# A nanobody against a Bilophila wadsworthia flavodoxin family protein

Our target, a flavodoxin family protein from Bilophila wadsworthia, has this sequence: MINDDFSEDYQRLVSAEAIVWITPVYWHDLAENLKAFLDRLRRCETRRNHFLKGKKSLLVACAGGTGRGAIQCLDRLEDTLGHMDIVAVDRLPIIRFNREYMLPALLGAGRAFAAHIGQTASEEGV

And here is the binder we start from, a nanobody: DVQLVESGGGLVQPGGSLRLSCAASESIVKYSAWAWYRQGPGEQRELVAVITLLGRTNYADSVKGRFTISRDNAKNMVYLLMSNLRPEDTAVYYCNRDPNAPWGQGTQVTVSS

Residues are numbered sequentially along each chain, with no antibody scheme. Every structure and binding effect we will see comes from computation, and none has been measured at the bench.

Let's look at the site. On the target, one helix presents Q11, R12, V14 and S15, a helical stretch near the C-terminus presents T120, A121 and E124, and loops supply E17, N49 and F51. The nanobody's CDR2 reaches E17, the C-terminal stretch and F51, while CDR1 and CDR3 meet the first helix. Framework residues join in around Q11 and F51.

Each design is compared with the parent sequence, meaning the best one so far. Swaps always refer to the nanobody.

## 1. R56->L

In the R56->L variant, predicted recognition of the target is far poorer. In CDR2, R56 forms salt bridges with the target's E17 and E124, hydrogen-bonds to T120 and rests against A121. Leucine offers neither charge nor a side-chain hydrogen bond, which probably explains why the model cannot place this binder reliably.

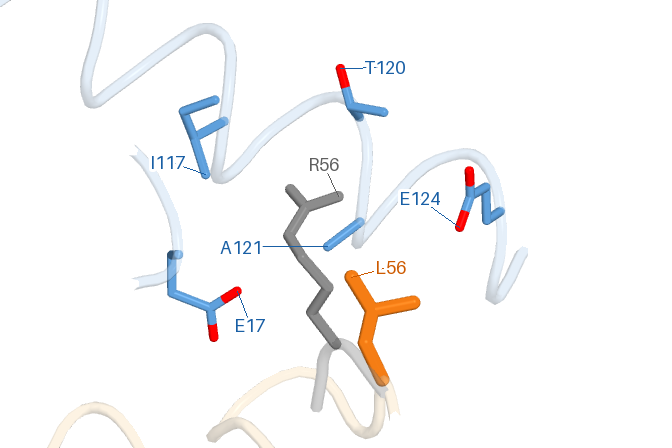
R56->L near target E17, T120 and E124, with the old side chain gray, the new one orange and target residues blue. Only one of the repeated predictions is pictured each time, with dashes for its possible hydrogen bonds; the text counts only contacts that most of the models share.

## 2. S32->V + L54->P + N100->P

With S32->V + L54->P + N100->P in place, predicted binding is much weaker than for the parent sequence. No trustworthy complex emerges. Originally, S32 grazes the target's S15, N100 hydrogen-bonds to E8, and L54 lies against E17 and A121 while its backbone bonds to E17. Proline lacks a backbone NH and could break that bond, though any of these swaps may contribute.

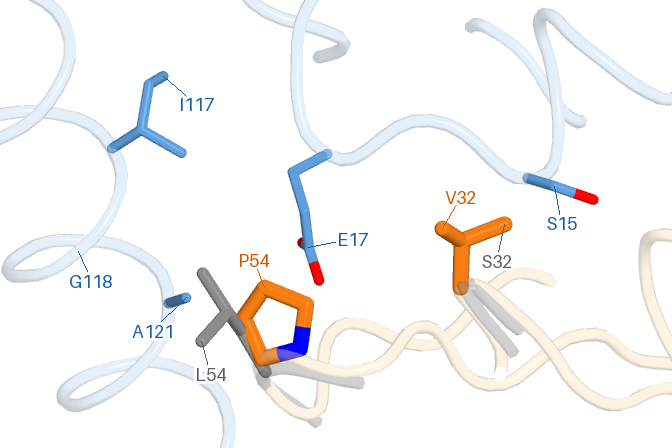
L54->P and S32->V laid onto the earlier design's pose, near target S15, E17 and A121.

## 3. A33->S + N58->W + N100->S

According to the prediction, A33->S + N58->W + N100->S makes the binder far worse at holding the target. The original residues meet the target's S15, F51 and E8, respectively; the variant's placement is too uncertain to read. Tryptophan may be too bulky beside F51, but we cannot separate its effect from the serines'.

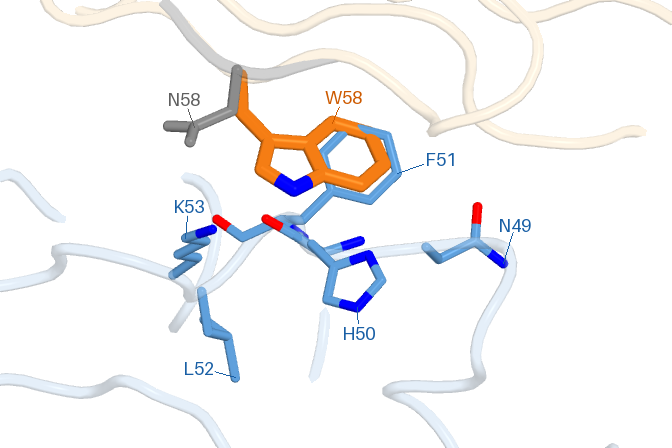
N58->W laid onto the earlier design's pose, near target H50, F51 and K53.

## 4. N58->V

Predicted recognition stays intact in the N58->V variant. Valine keeps the contact with the target's F51 but gives up asparagine's hydrogen bond to that residue's backbone. Elsewhere, the binder's V50 loses touch with V14 and F51, and its D61 gains a backbone hydrogen bond to N49. The asparagine's bond looks dispensable, and we keep the starting sequence.

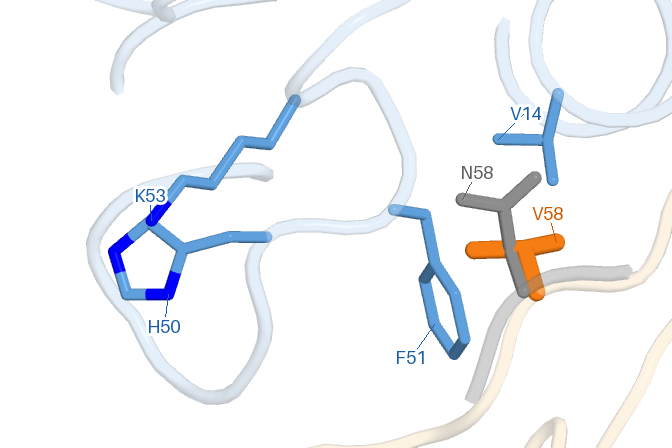
N58->V beside target V14, H50 and F51.

## 5. D98->I

With D98->I, binding is predicted to be stronger than for the parent sequence. The CDR3 aspartate has no lasting target contact, whereas isoleucine settles against Q11 and S15. Even polar residues offer carbon surface to pack against, and covering it apparently outweighs losing the binder's P99 contact with Q11 and N100 bond to E8. This becomes our parent sequence.

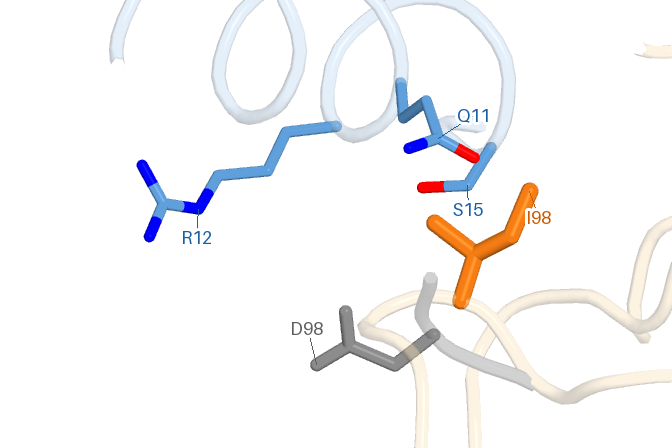
D98->I beside target Q11, R12 and S15.

## 6. R56->W + T57->E + N100->H

The prediction has R56->W + T57->E + N100->H holding the target far less well. Tryptophan leans on the target's K55, abandoning arginine's salt bridges and its hydrogen bonds to T120 and, in this parent, the I117 backbone. Position 57 stays out of contact. H100 gains a hydrogen bond to Q11, but the binder's Y37 loses its own, and L54 leaves A121. The missing arginine is the likeliest cause.

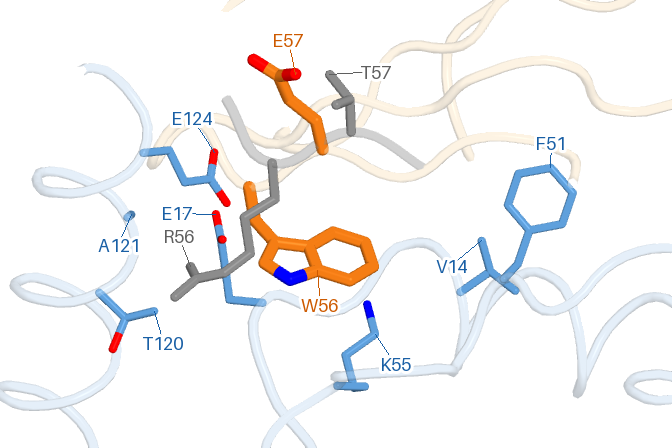
R56->W and T57->E near target E17, K55 and E124.

## 7. Y59->L

In the Y59->L variant, computed recognition is essentially unchanged. Tyrosine and leucine both only brush the target's F51, so the aromatic ring at this CDR2 position seems to add little. The parent sequence stays.

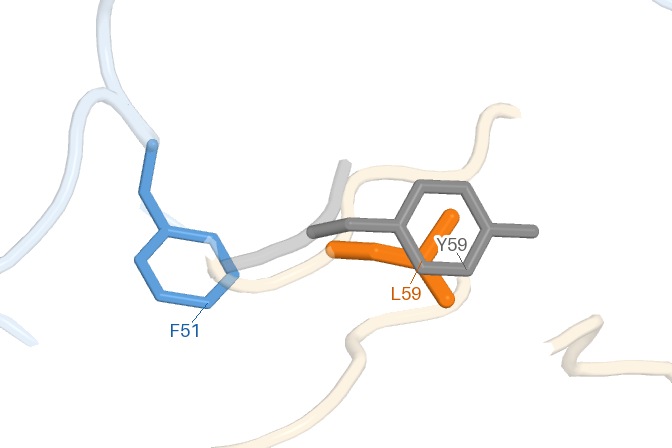
Y59->L beside target F51.

## 8. R56->S

With R56->S in place, predicted binding is weaker than for the parent sequence. Serine hardly reaches the target's E17, and the links to I117, T120, A121 and E124 vanish. So polarity alone does not seem to be enough: this spot appears to need arginine's length and positive charge.

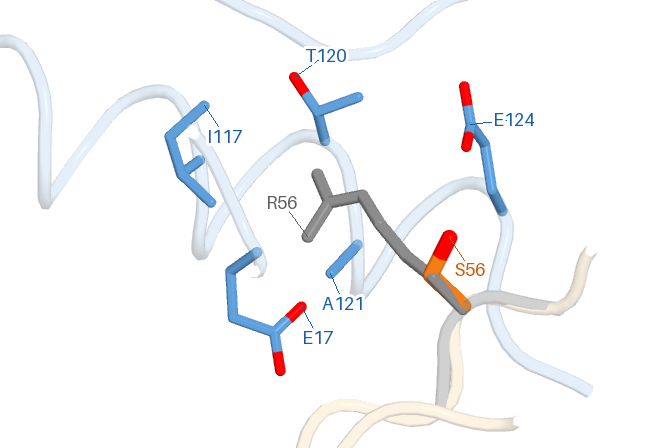
R56->S near target E17, T120 and E124.

## 9. A33->S + L53->N + R56->I

According to the prediction, A33->S + L53->N + R56->I leaves the binder with a much poorer hold. S33 hydrogen-bonds to the backbone of the target's S15, and N53 preserves leucine's backbone bond to E17. But of arginine's partners, I56 retains only A121. That lost polar network probably dominates, in line with the single swaps at 56.

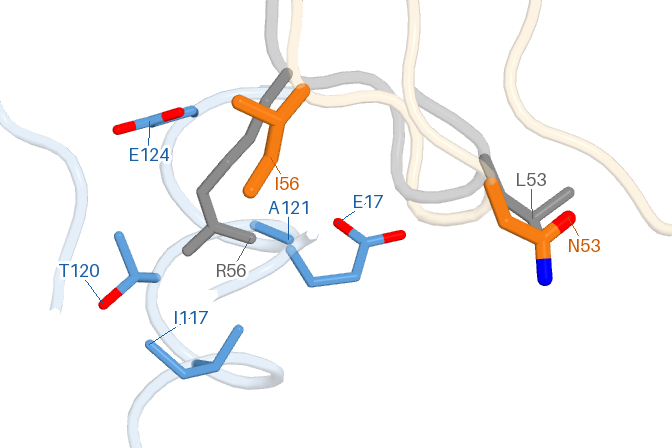
R56->I and L53->N near target E17, A121 and E124.

## 10. L53->F + N58->Y + Y59->S

Recognition is predicted to be far poorer in the L53->F + N58->Y + Y59->S variant. F53 keeps the backbone bond to the target's E17, Y58 touches K55 as well as F51, and S59 skims N49 and F51. The binder's T52 stops packing against E17. Larger rings may unsettle CDR2, but these modest contact changes don't explain so large a drop.

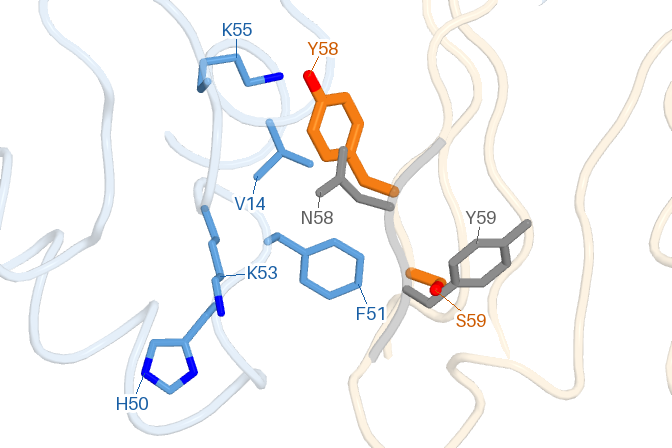
N58->Y and Y59->S near target F51, K53 and K55.

## 11. I98->L

With I98->L, modelled binding is weaker than for the parent sequence. Leucine meets the same target residues, Q11 and S15, and the binder even adds contacts from P99 to R12 and N100 to E8. The contacts leave the loss unexplained; perhaps isoleucine, which branches closer to the backbone, fits better or steadies CDR3.

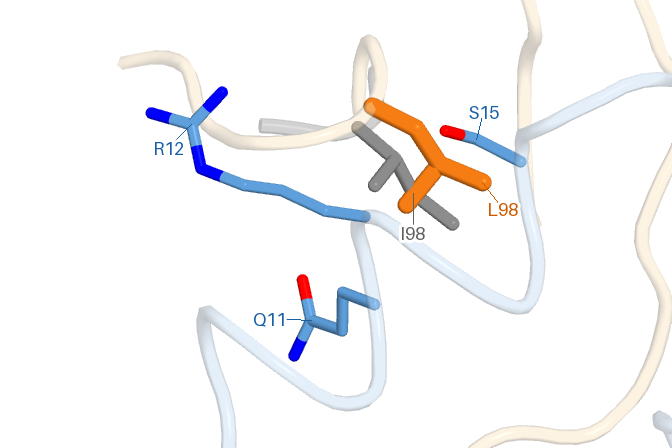
I98->L beside target Q11, R12 and S15.

## 12. Y59->I

By the prediction, Y59->I makes the binder no better or worse at holding the target. Isoleucine, like tyrosine, sits at the fringe of the target's F51, and the binder's R56 picks up some packing against I117. Position 59 again looks tolerant, and we keep the tyrosine.

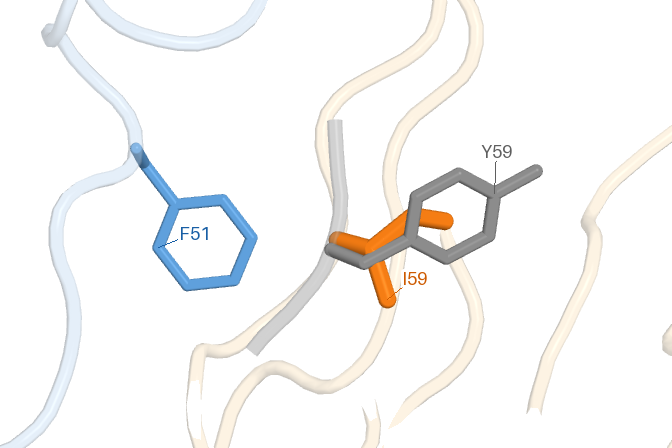
Y59->I beside target F51.

## 13. S32->Y + A33->S + I98->D

In the S32->Y + A33->S + I98->D variant, predicted recognition is poorer. Position 32 remains off the target, and S33 hydrogen-bonds to the S15 backbone. D98 trades packing against Q11 and S15 for a salt bridge with R12, while the binder's P99 meets E8 and Q11. Since this undoes the swap from design 5, losing isoleucine plausibly costs more than the new bonds repay.

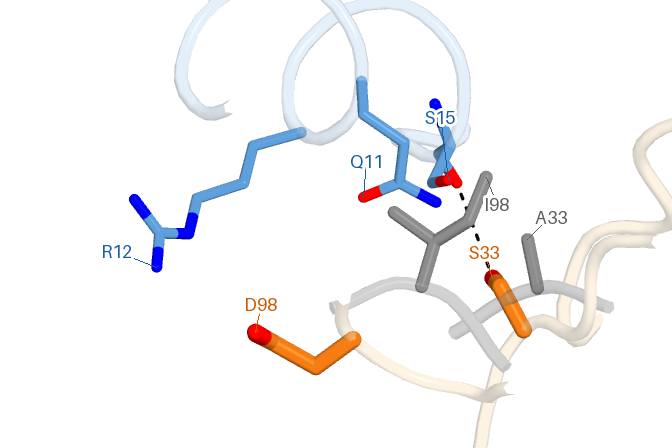
I98->D and A33->S near target Q11, R12 and S15.

## 14. S32->L

With S32->L in place, we expect weaker binding than for the parent sequence. Leucine reaches the target's S15, where this parent's CDR1 serine has no persistent contact. The contacts offer no reason for the decline, a reminder that touching more of the target need not help.

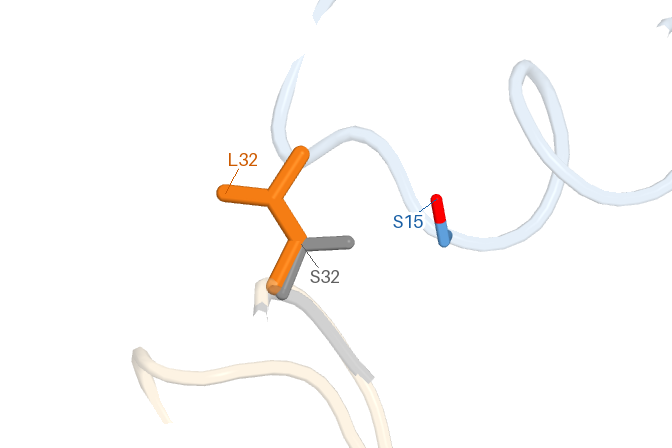
S32->L beside target S15.

## 15. Y31->L + A33->P + N58->A

According to the prediction, Y31->L + A33->P + N58->A makes the binder better at holding the target. Position 31 stays clear of the interface, P33 takes over alanine's contact with the target's S15, and A58 still meets F51. Proline may stiffen CDR1, and alanine may sit more easily beside the ring, but the partners are unchanged and no single swap can take the credit. All three go into the new parent sequence.

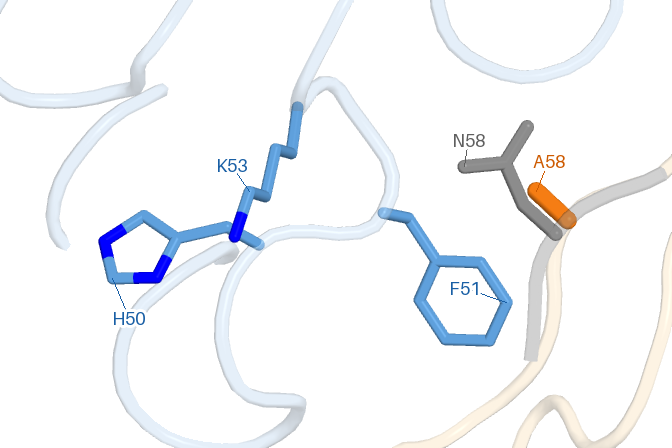
N58->A beside target H50, F51 and K53.

## 16. L54->R + A58->W + Y59->M

For the L54->R + A58->W + Y59->M variant, predicted recognition is far poorer, and the model finds no convincing arrangement. Arginine replaces a leucine nestled against the target's E17 and A121, and tryptophan puts bulk beside F51. Either could be responsible; methionine seems less likely, given the earlier tolerance at 59.

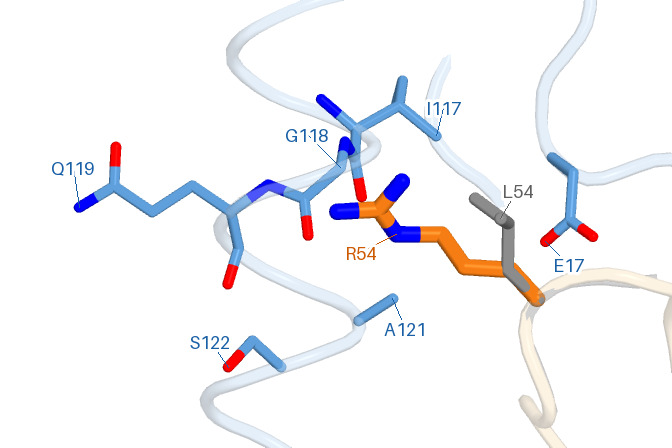
L54->R laid onto the earlier design's pose, near target E17, I117 and A121.

## What this target wants

The best sequence overall is design 15, which carries Y31->L + A33->P + N58->A + D98->I: DVQLVESGGGLVQPGGSLRLSCAASESIVKLSPWAWYRQGPGEQRELVAVITLLGRTAYADSVKGRFTISRDNAKNMVYLLMSNLRPEDTAVYYCNRIPNAPWGQGTQVTVSS

Its predicted binding is far better than the start's, although confidence in the modelled interface is only moderate.

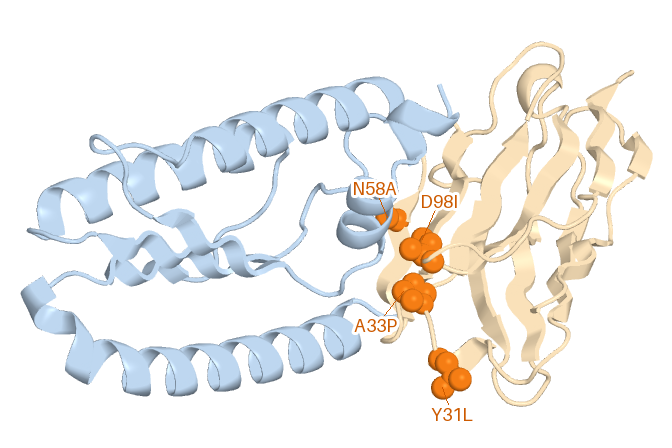
The whole final complex, with the target pale blue, the binder pale orange and side chains that differ from the start as orange spheres.

Above all, the predictions favor a long, positive side chain at binder position 56, where arginine links the target's E17 and E124. Beside it, T52 and the backbone at 53 and 54 also hydrogen-bond to E17. They favor isoleucine at 98, over both aspartate and leucine, to cover Q11 and S15, with P33 alongside.

Around the target's F51, the best design uses nonpolar L47, V50, A58 and A60, while framework Y37 holds Q11 and F6. Of these, only position 58 is varied, and compact residues appear to suit it. Position 59 accepts leucine or isoleucine without predicted gain.

The predictions argue against replacing R56 or putting leucine at 32. Aromatics at 58 and replacements of L54 also look risky, though we see them only alongside other swaps.